A nanobody against a sperm-associated antigen 7 homolog

The starting design is a nanobody that rests its CDR2 and nearby framework on helices of its target, the sperm-associated antigen 7 homolog from Eumalacostraca, while CDR1 and CDR3 meet charged loops. All structures and outcomes here are a model's predictions, plausible but untested by experiment.

Target: MDLLDSIMSKMAKPPSIDDKQKKLMREQQKVLDEARSKEREELSKFRRQMEQRVHSFILDDRLEKLRLEPMEQVARSVVRDVADVAGLTTYTFGVEGEDRYVMLFKKDYPLDERELHAYRNGLEWDPAQAQRLTAQLAEAQR

Starting design: DVQLVESGGGLVQPGGSLRLSCAASESLSSINRLAWYRQGPGEQRELVAVILDNGFTVYADSVKGRFTISRDNAKNMVYLLMSNLRPEDTAVYYCNRNRRPPWGQGTQVTVSS

In silico complex, binder last:
Amino acid sequence: MDLLDSIMSKMAKPPSIDDKQKKLMREQQKVLDEARSKEREELSKFRRQMEQRVHSFILDDRLEKLRLEPMEQVARSVVRDVADVAGLTTYTFGVEGEDRYVMLFKKDYPLDERELHAYRNGLEWDPAQAQRLTAQLAEAQR
Amino acid sequence: DVQLVESGGGLVQPGGSLRLSCAASESLSSINRLAWYRQGPGEQRELVAVILDNGFTVYADSVKGRFTISRDNAKNMVYLLMSNLRPEDTAVYYCNRNRRPPWGQGTQVTVSS
């Protein structure tokens, strides 16, 4: 008789589900549910904080735009939703995984493709610079 | 430019209520942002409440929970319902789009014991 065959047949006992395994599975599901609940609470808190920042921005009638700090994609999605409810325009700039951020604009702000181009290339925007560039182009076409 | 004319001010006791009105010379449906400002004696003009064309409202902390801004585009009217008034709410109240001259005459609100 082959000893190896006897050992393998004994070692291949079918697994069974008992009360310990059922209890462990329920406890694992509870941990997952608690983690999801905590994540939702953290996102709700972040949303409320962002709403307060957006309210302050709207109240400050000297500001036409607001650059927010770099954020992860989920946080940026919350920001865009808060801004949409408030009737603000949003654009996203920077590089994913490095400095990707949302910039908010009041609805009536006259966005210019030159301004957007500057932000897309990591530059600041200066209205006086825009006037100089226009004058330089007019001069060059003489 | 749209002309905005304020009315409805007066003398009121502390804890009282008052509704201010602002009549516009043009259709409000083309105007996104409308706001109430106030200027107390010797103070700079400050923003009190904002309403946007989608109905979104924002209030200064000093009036939150006591004041309500609203707009009626069909009547070309903006309103400020003031409740639980305090002596520090005493000011000339102005309606404007974005702190933009010319300002109207304003409407005086006086809260005195």

Numbering is sequential along each chain and follows no antibody scheme. Binder residues L47, V50, F56 and V58 cover a largely hydrophobic target patch formed by H55, I58, L59, V85 and A86. Around it, binder Y37 and R99 engage target D61, binder R33 hydrogen-bonds to the backbone of target I58, and binder N32 and D53 meet target K107. Every swap is in the binder, and each mutant is compared with the reference, the best design so far.

1. N98->R replaces a CDR3 asparagine that only grazes target D61. The mutant ranks worse and is set aside. It has no dependable modelled pose, so contacts cannot explain the loss, though crowding of positive charge with binder R33 and R99 is one possibility.

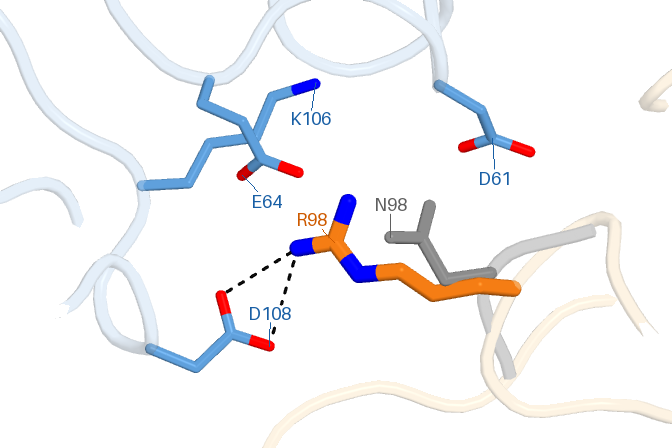
N98->R is shown with the old side chain in gray, the new one in orange, and target D61, E64, K106 and D108 in blue. Here and below, any dashes link polar atoms that lie close in one sampled model; the text follows the consensus of the predictions, so the two can differ.

2. N54->D alters a CDR2 residue in faint contact with target V85, A86 and G87. Predicted affinity is far lower, and the reference stays. The mutant cannot be placed reliably, but a target helix ends here, and its exposed carbonyl oxygens would probably disfavor a nearby carboxylate.

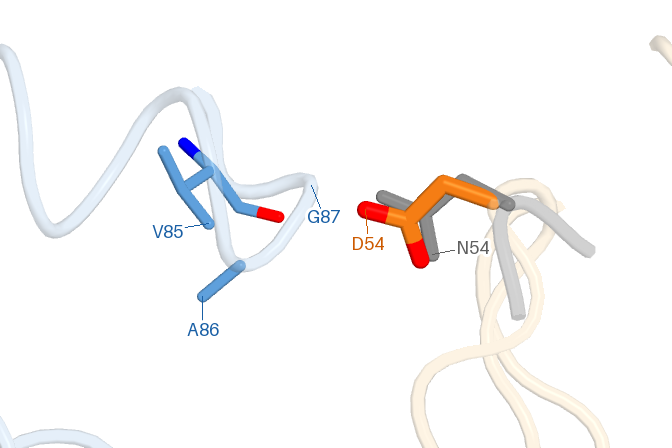
N54->D is shown beside target V85, A86 and G87.

3. R33->M is combined with N98->R. In CDR1, R33 bonds to the backbone of target I58 and leans on D61, which binder N98 brushes. Predicted binding is essentially unchanged, and neither swap is kept. M33 hardly reaches I58, while R98 forms salt bridges with target E64 and D108, bonds to the L63 backbone and lies against the like-charged K106. Arginine at 98 may be easier to accommodate when another arginine leaves.

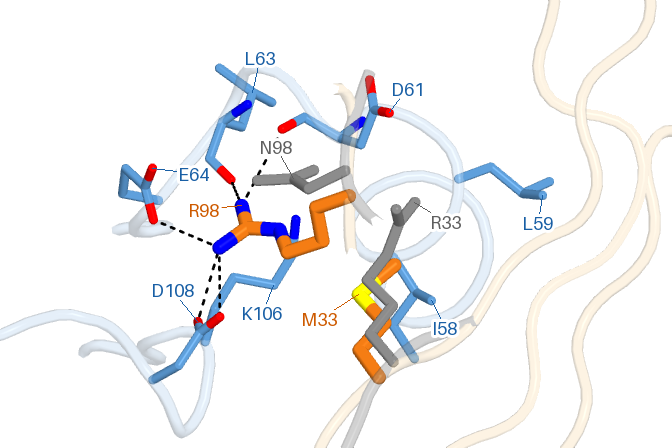
R33->M and N98->R appear with target I58, D61, L63, E64, K106 and D108.

4. N32->Y and N54->S change a CDR1 residue resting on target K107 and D108 and the CDR2 residue skimming target V85 to G87. The modelled interaction gets stronger, making this the reference. Y32 keeps both contacts, adds target K106 and hydrogen-bonds to the G87 backbone, whereas S54 makes little contact. Binder R33 trades its backbone bond for salt bridges with target E64 and D108. The tyrosine's broad ring and hydroxyl offer a plausible explanation, but the two swaps are not separated.

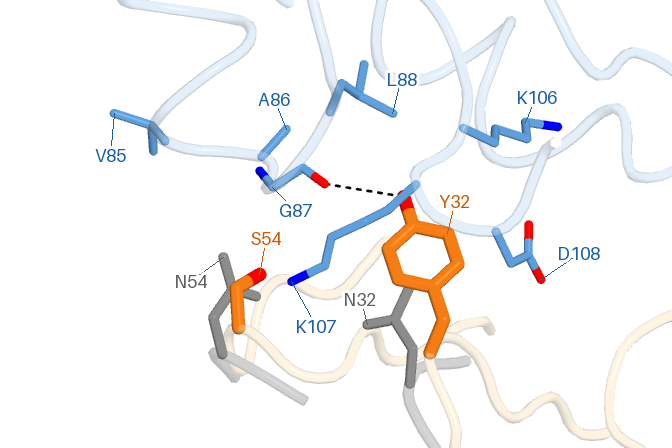
N32->Y and N54->S appear with target V85 to L88 and K106 to D108.

5. F56->W, N98->H and R99->A come together. F56 in CDR2 sits on target H55, I58, V85 and A86. In CDR3, N98 brushes target D61 and E64, and R99 pairs with D61 close to the positive target R62. The mutant ranks far worse and is dropped. No trustworthy pose emerges; tryptophan may be too bulky for the patch, but the CDR3 swaps could also be responsible.

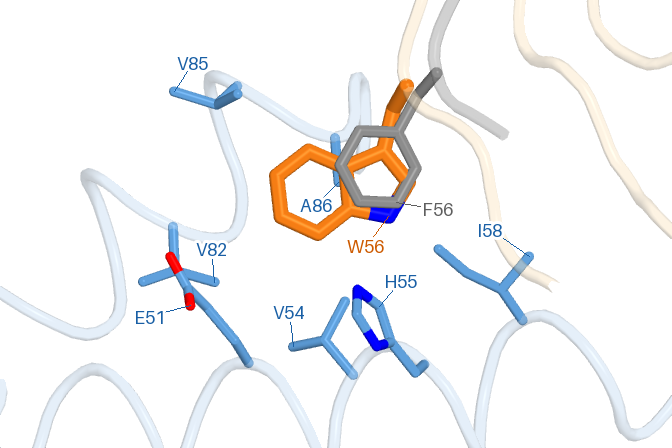
F56->W is shown among target residues including H55, I58, V85 and A86.

6. S54->N, N98->R and R99->G replace the serine skimming target A86 and G87, the asparagine near target D61 and E64, and the arginine paired with D61. Together they are predicted to strengthen binding, and all three enter the reference. The restored N54 hydrogen-bonds to the backbone of target V85, while R98 and G99 only graze D61. Binder Y37 now rests against D61, and binder L47 shifts to target L59. The new bond may help, as may removing a positive charge from beside target R62.

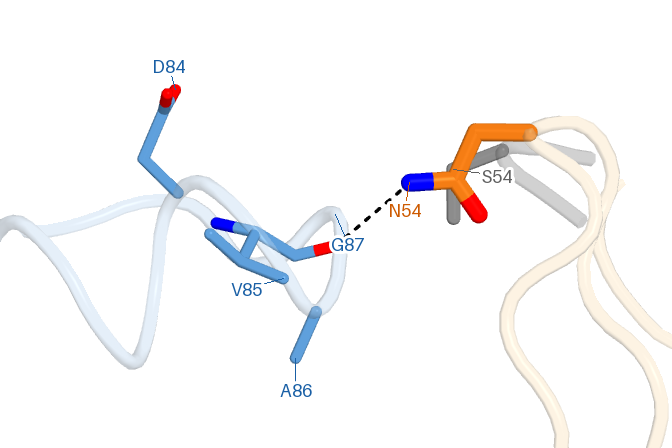
S54->N is shown beside target D84 to G87.

7. R33->F and F56->L replace the arginine bridging target E64 and D108 and the ring covering the hydrophobic patch. Predicted binding is reduced, so the reference stands. F33 lies on target I58 with no salt bridges, L56 retains only target A86, and binder Y32 loses its bond to target G87. Poorer coverage of the patch is a likely cost, although either swap could contribute.

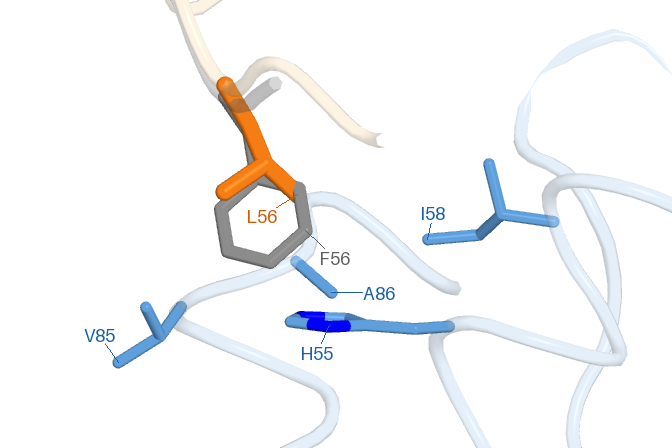
F56->L is shown against target H55, I58, V85 and A86.

8. Y32->D is paired with V58->I. Y32 bonds to target G87 and rests on K107 and D108, while V58 in CDR2 contacts target H55, I58 and L59. The modelled interaction gets much weaker, and both swaps are discarded. With the pose uncertain, repulsion between the aspartate and target D108, or crowding by the larger isoleucine, remains conjecture.

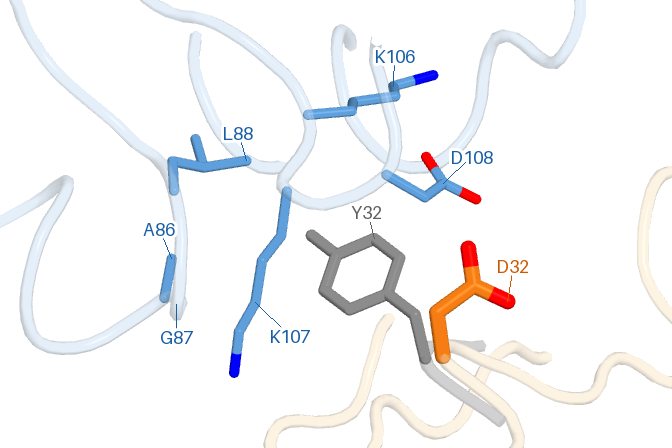
Y32->D is laid onto the reference pose, near target G87 and K106 to D108.

9. Y32->I, Y59->F and R100->G alter that same CDR1 tyrosine, a CDR2 residue grazing target L59, and a CDR3 residue grazing target E64. This combination ranks far worse and is not kept. Its placement is unresolved, but isoleucine lacks both ring and hydroxyl, and a second consecutive glycine might loosen CDR3.

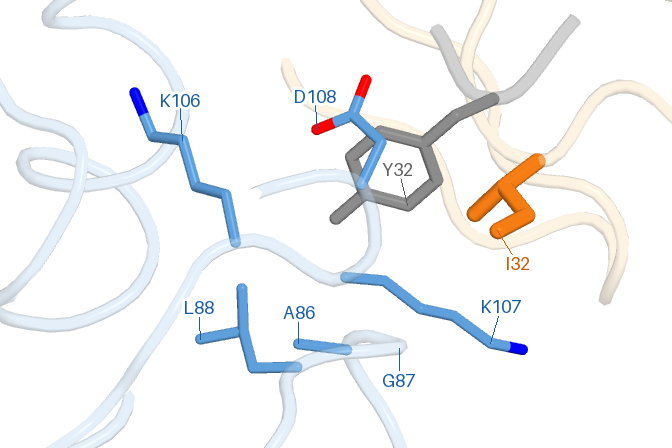
Y32->I appears with target A86 to L88 and K106 to D108.

10. F56->M and G99->T replace the ring on target H55, I58, V85 and A86 and the glycine just reaching target D61. Predicted affinity is much lower, leaving the reference in place. M56 loses I58 but keeps the other contacts. T99 gains hydrogen bonds to D61, while binder Y37 no longer rests against that residue. A flexible chain may substitute poorly for the flat ring, or threonine may disturb the fit around D61.

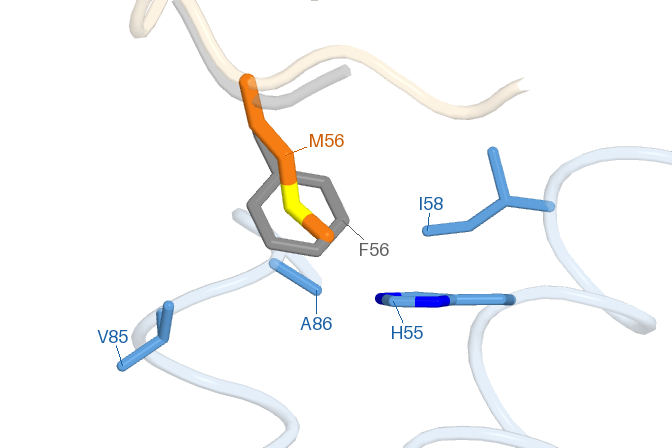
F56->M is shown against target H55, I58, V85 and A86.

11. R33->M and L34->I change neighbors in CDR1. R33 pairs with target E64 and D108 near the like-charged K106, and L34 has no lasting target contact. The mutant ranks about level with the reference and is not adopted. M33 only brushes target I58 and K106, I34 stays out of contact, and binder R98 settles against target D108. The lost salt bridges seem to be worth little overall, perhaps because repulsion from K106 offsets them.

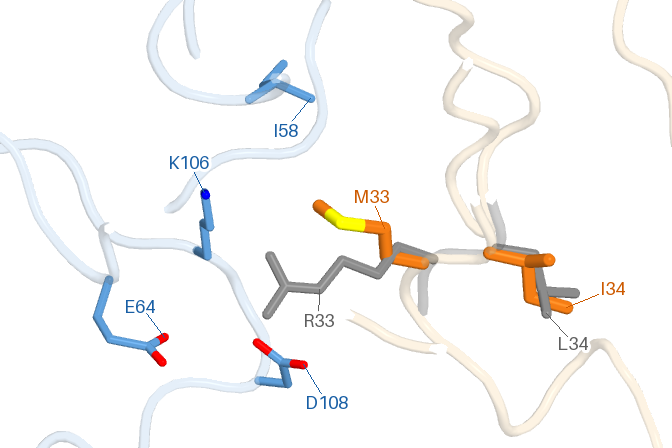
R33->M and L34->I appear with target I58, E64, K106 and D108.

12. N54->T replaces the amide bonded to the backbone of target V85. The swap is predicted to weaken binding, so N54 stays. Threonine loses that bond and merely skims target G87, probably because its shorter, branched side chain cannot reach the helix end as asparagine does.

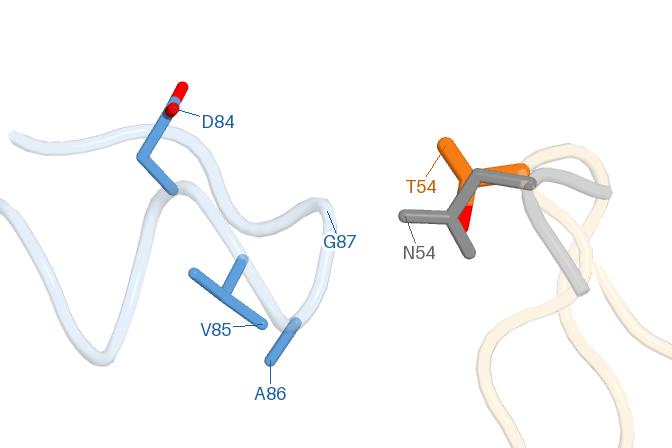
N54->T is shown beside target D84 to G87.

13. Y59->F removes the hydroxyl from a binder residue in marginal contact with target L59. Predicted binding is about the same, and the reference is retained. Phenylalanine makes equally slight contact, suggesting that the hydroxyl matters little and that the loss in mutant 9 comes mainly from its other swaps.

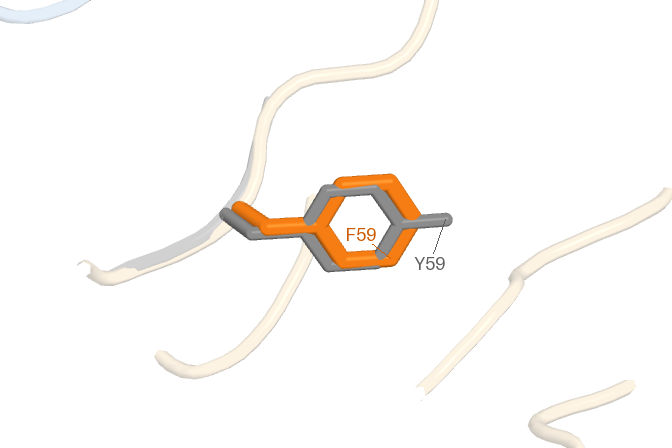
Y59->F is shown with no target residue near enough to draw.

14. L52->M changes a CDR2 leucine that just reaches target I58 and A86. Predicted affinity is higher, and this mutant becomes the reference. M52 lies against I58, binder Y32 gains contact with target G87 and a bond to the K107 backbone, and binder R33 meets target K106. The longer, unbranched side chain probably fills space that leucine leaves open.

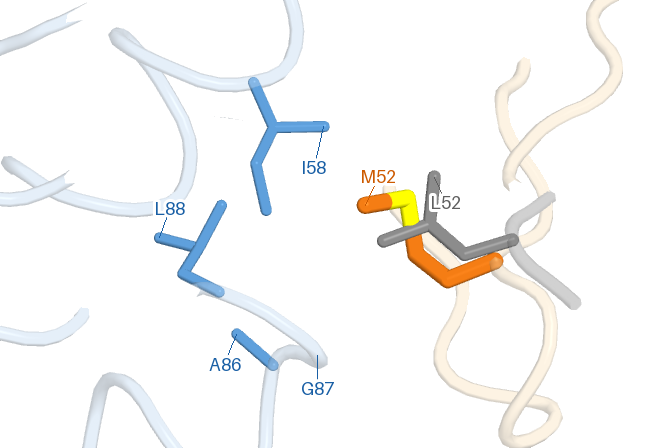
L52->M appears with target I58, A86, G87 and L88.

15. Y32->E and F56->L replace the tyrosine bonded to the backbone at target G87 and K107 and the phenylalanine on the hydrophobic patch. Predicted binding is greatly reduced, and neither swap is carried forward. There is no reliable pose to inspect, but losing both rings and placing an acid near target D108 are plausible costs.

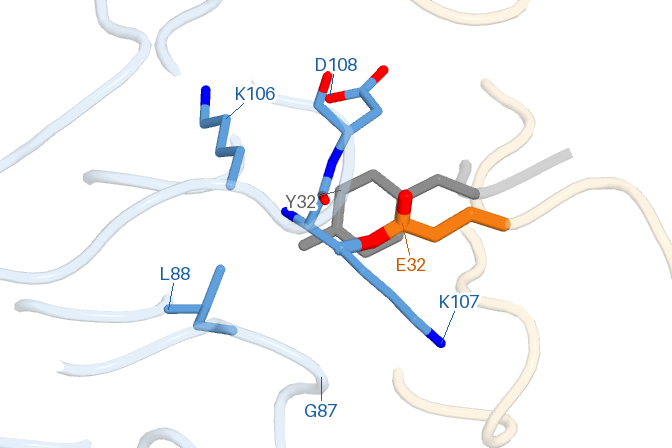
Y32->E appears with target G87, L88 and K106 to D108.

The best design is mutant 14, which ranks far better than the start and has a confidently modelled interface. Its net swaps are N32->Y, L52->M, N98->R and R99->G.

Final design: DVQLVESGGGLVQPGGSLRLSCAASESLSSIYRLAWYRQGPGEQRELVAVIMDNGFTVYADSVKGRFTISRDNAKNMVYLLMSNLRPEDTAVYYCNRRGRPPWGQGTQVTVSS

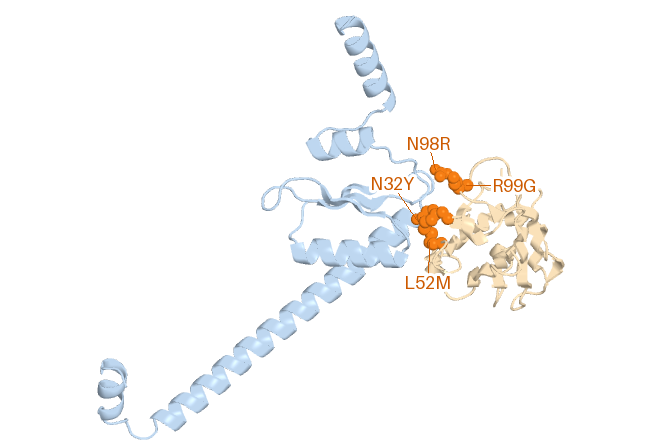
The final complex is shown with the target in pale blue, the binder in pale orange and the side chains that differ from the start as orange spheres.

The predictions favor close hydrophobic coverage of the target patch around I58, supplied by binder L47, V50, M52, F56 and V58, with methionine preferred to leucine at 52. At the rim they favor neutral hydrogen-bonding side chains: binder Y32 for the target backbone at G87 and K107, binder N54 for the backbone at V85, and binder Y37 for target D61. Binder R33, R98 and R100 pair with target E64, the first two also with D108, although R33 appears replaceable.

The predictions argue against aspartate or threonine at binder position 54, and possibly against arginines at 33, 98 and 99 together. Every mutant that gives up Y32 or F56 also ranks worse, always in company with other swaps, so the cautious reading is to keep both rings.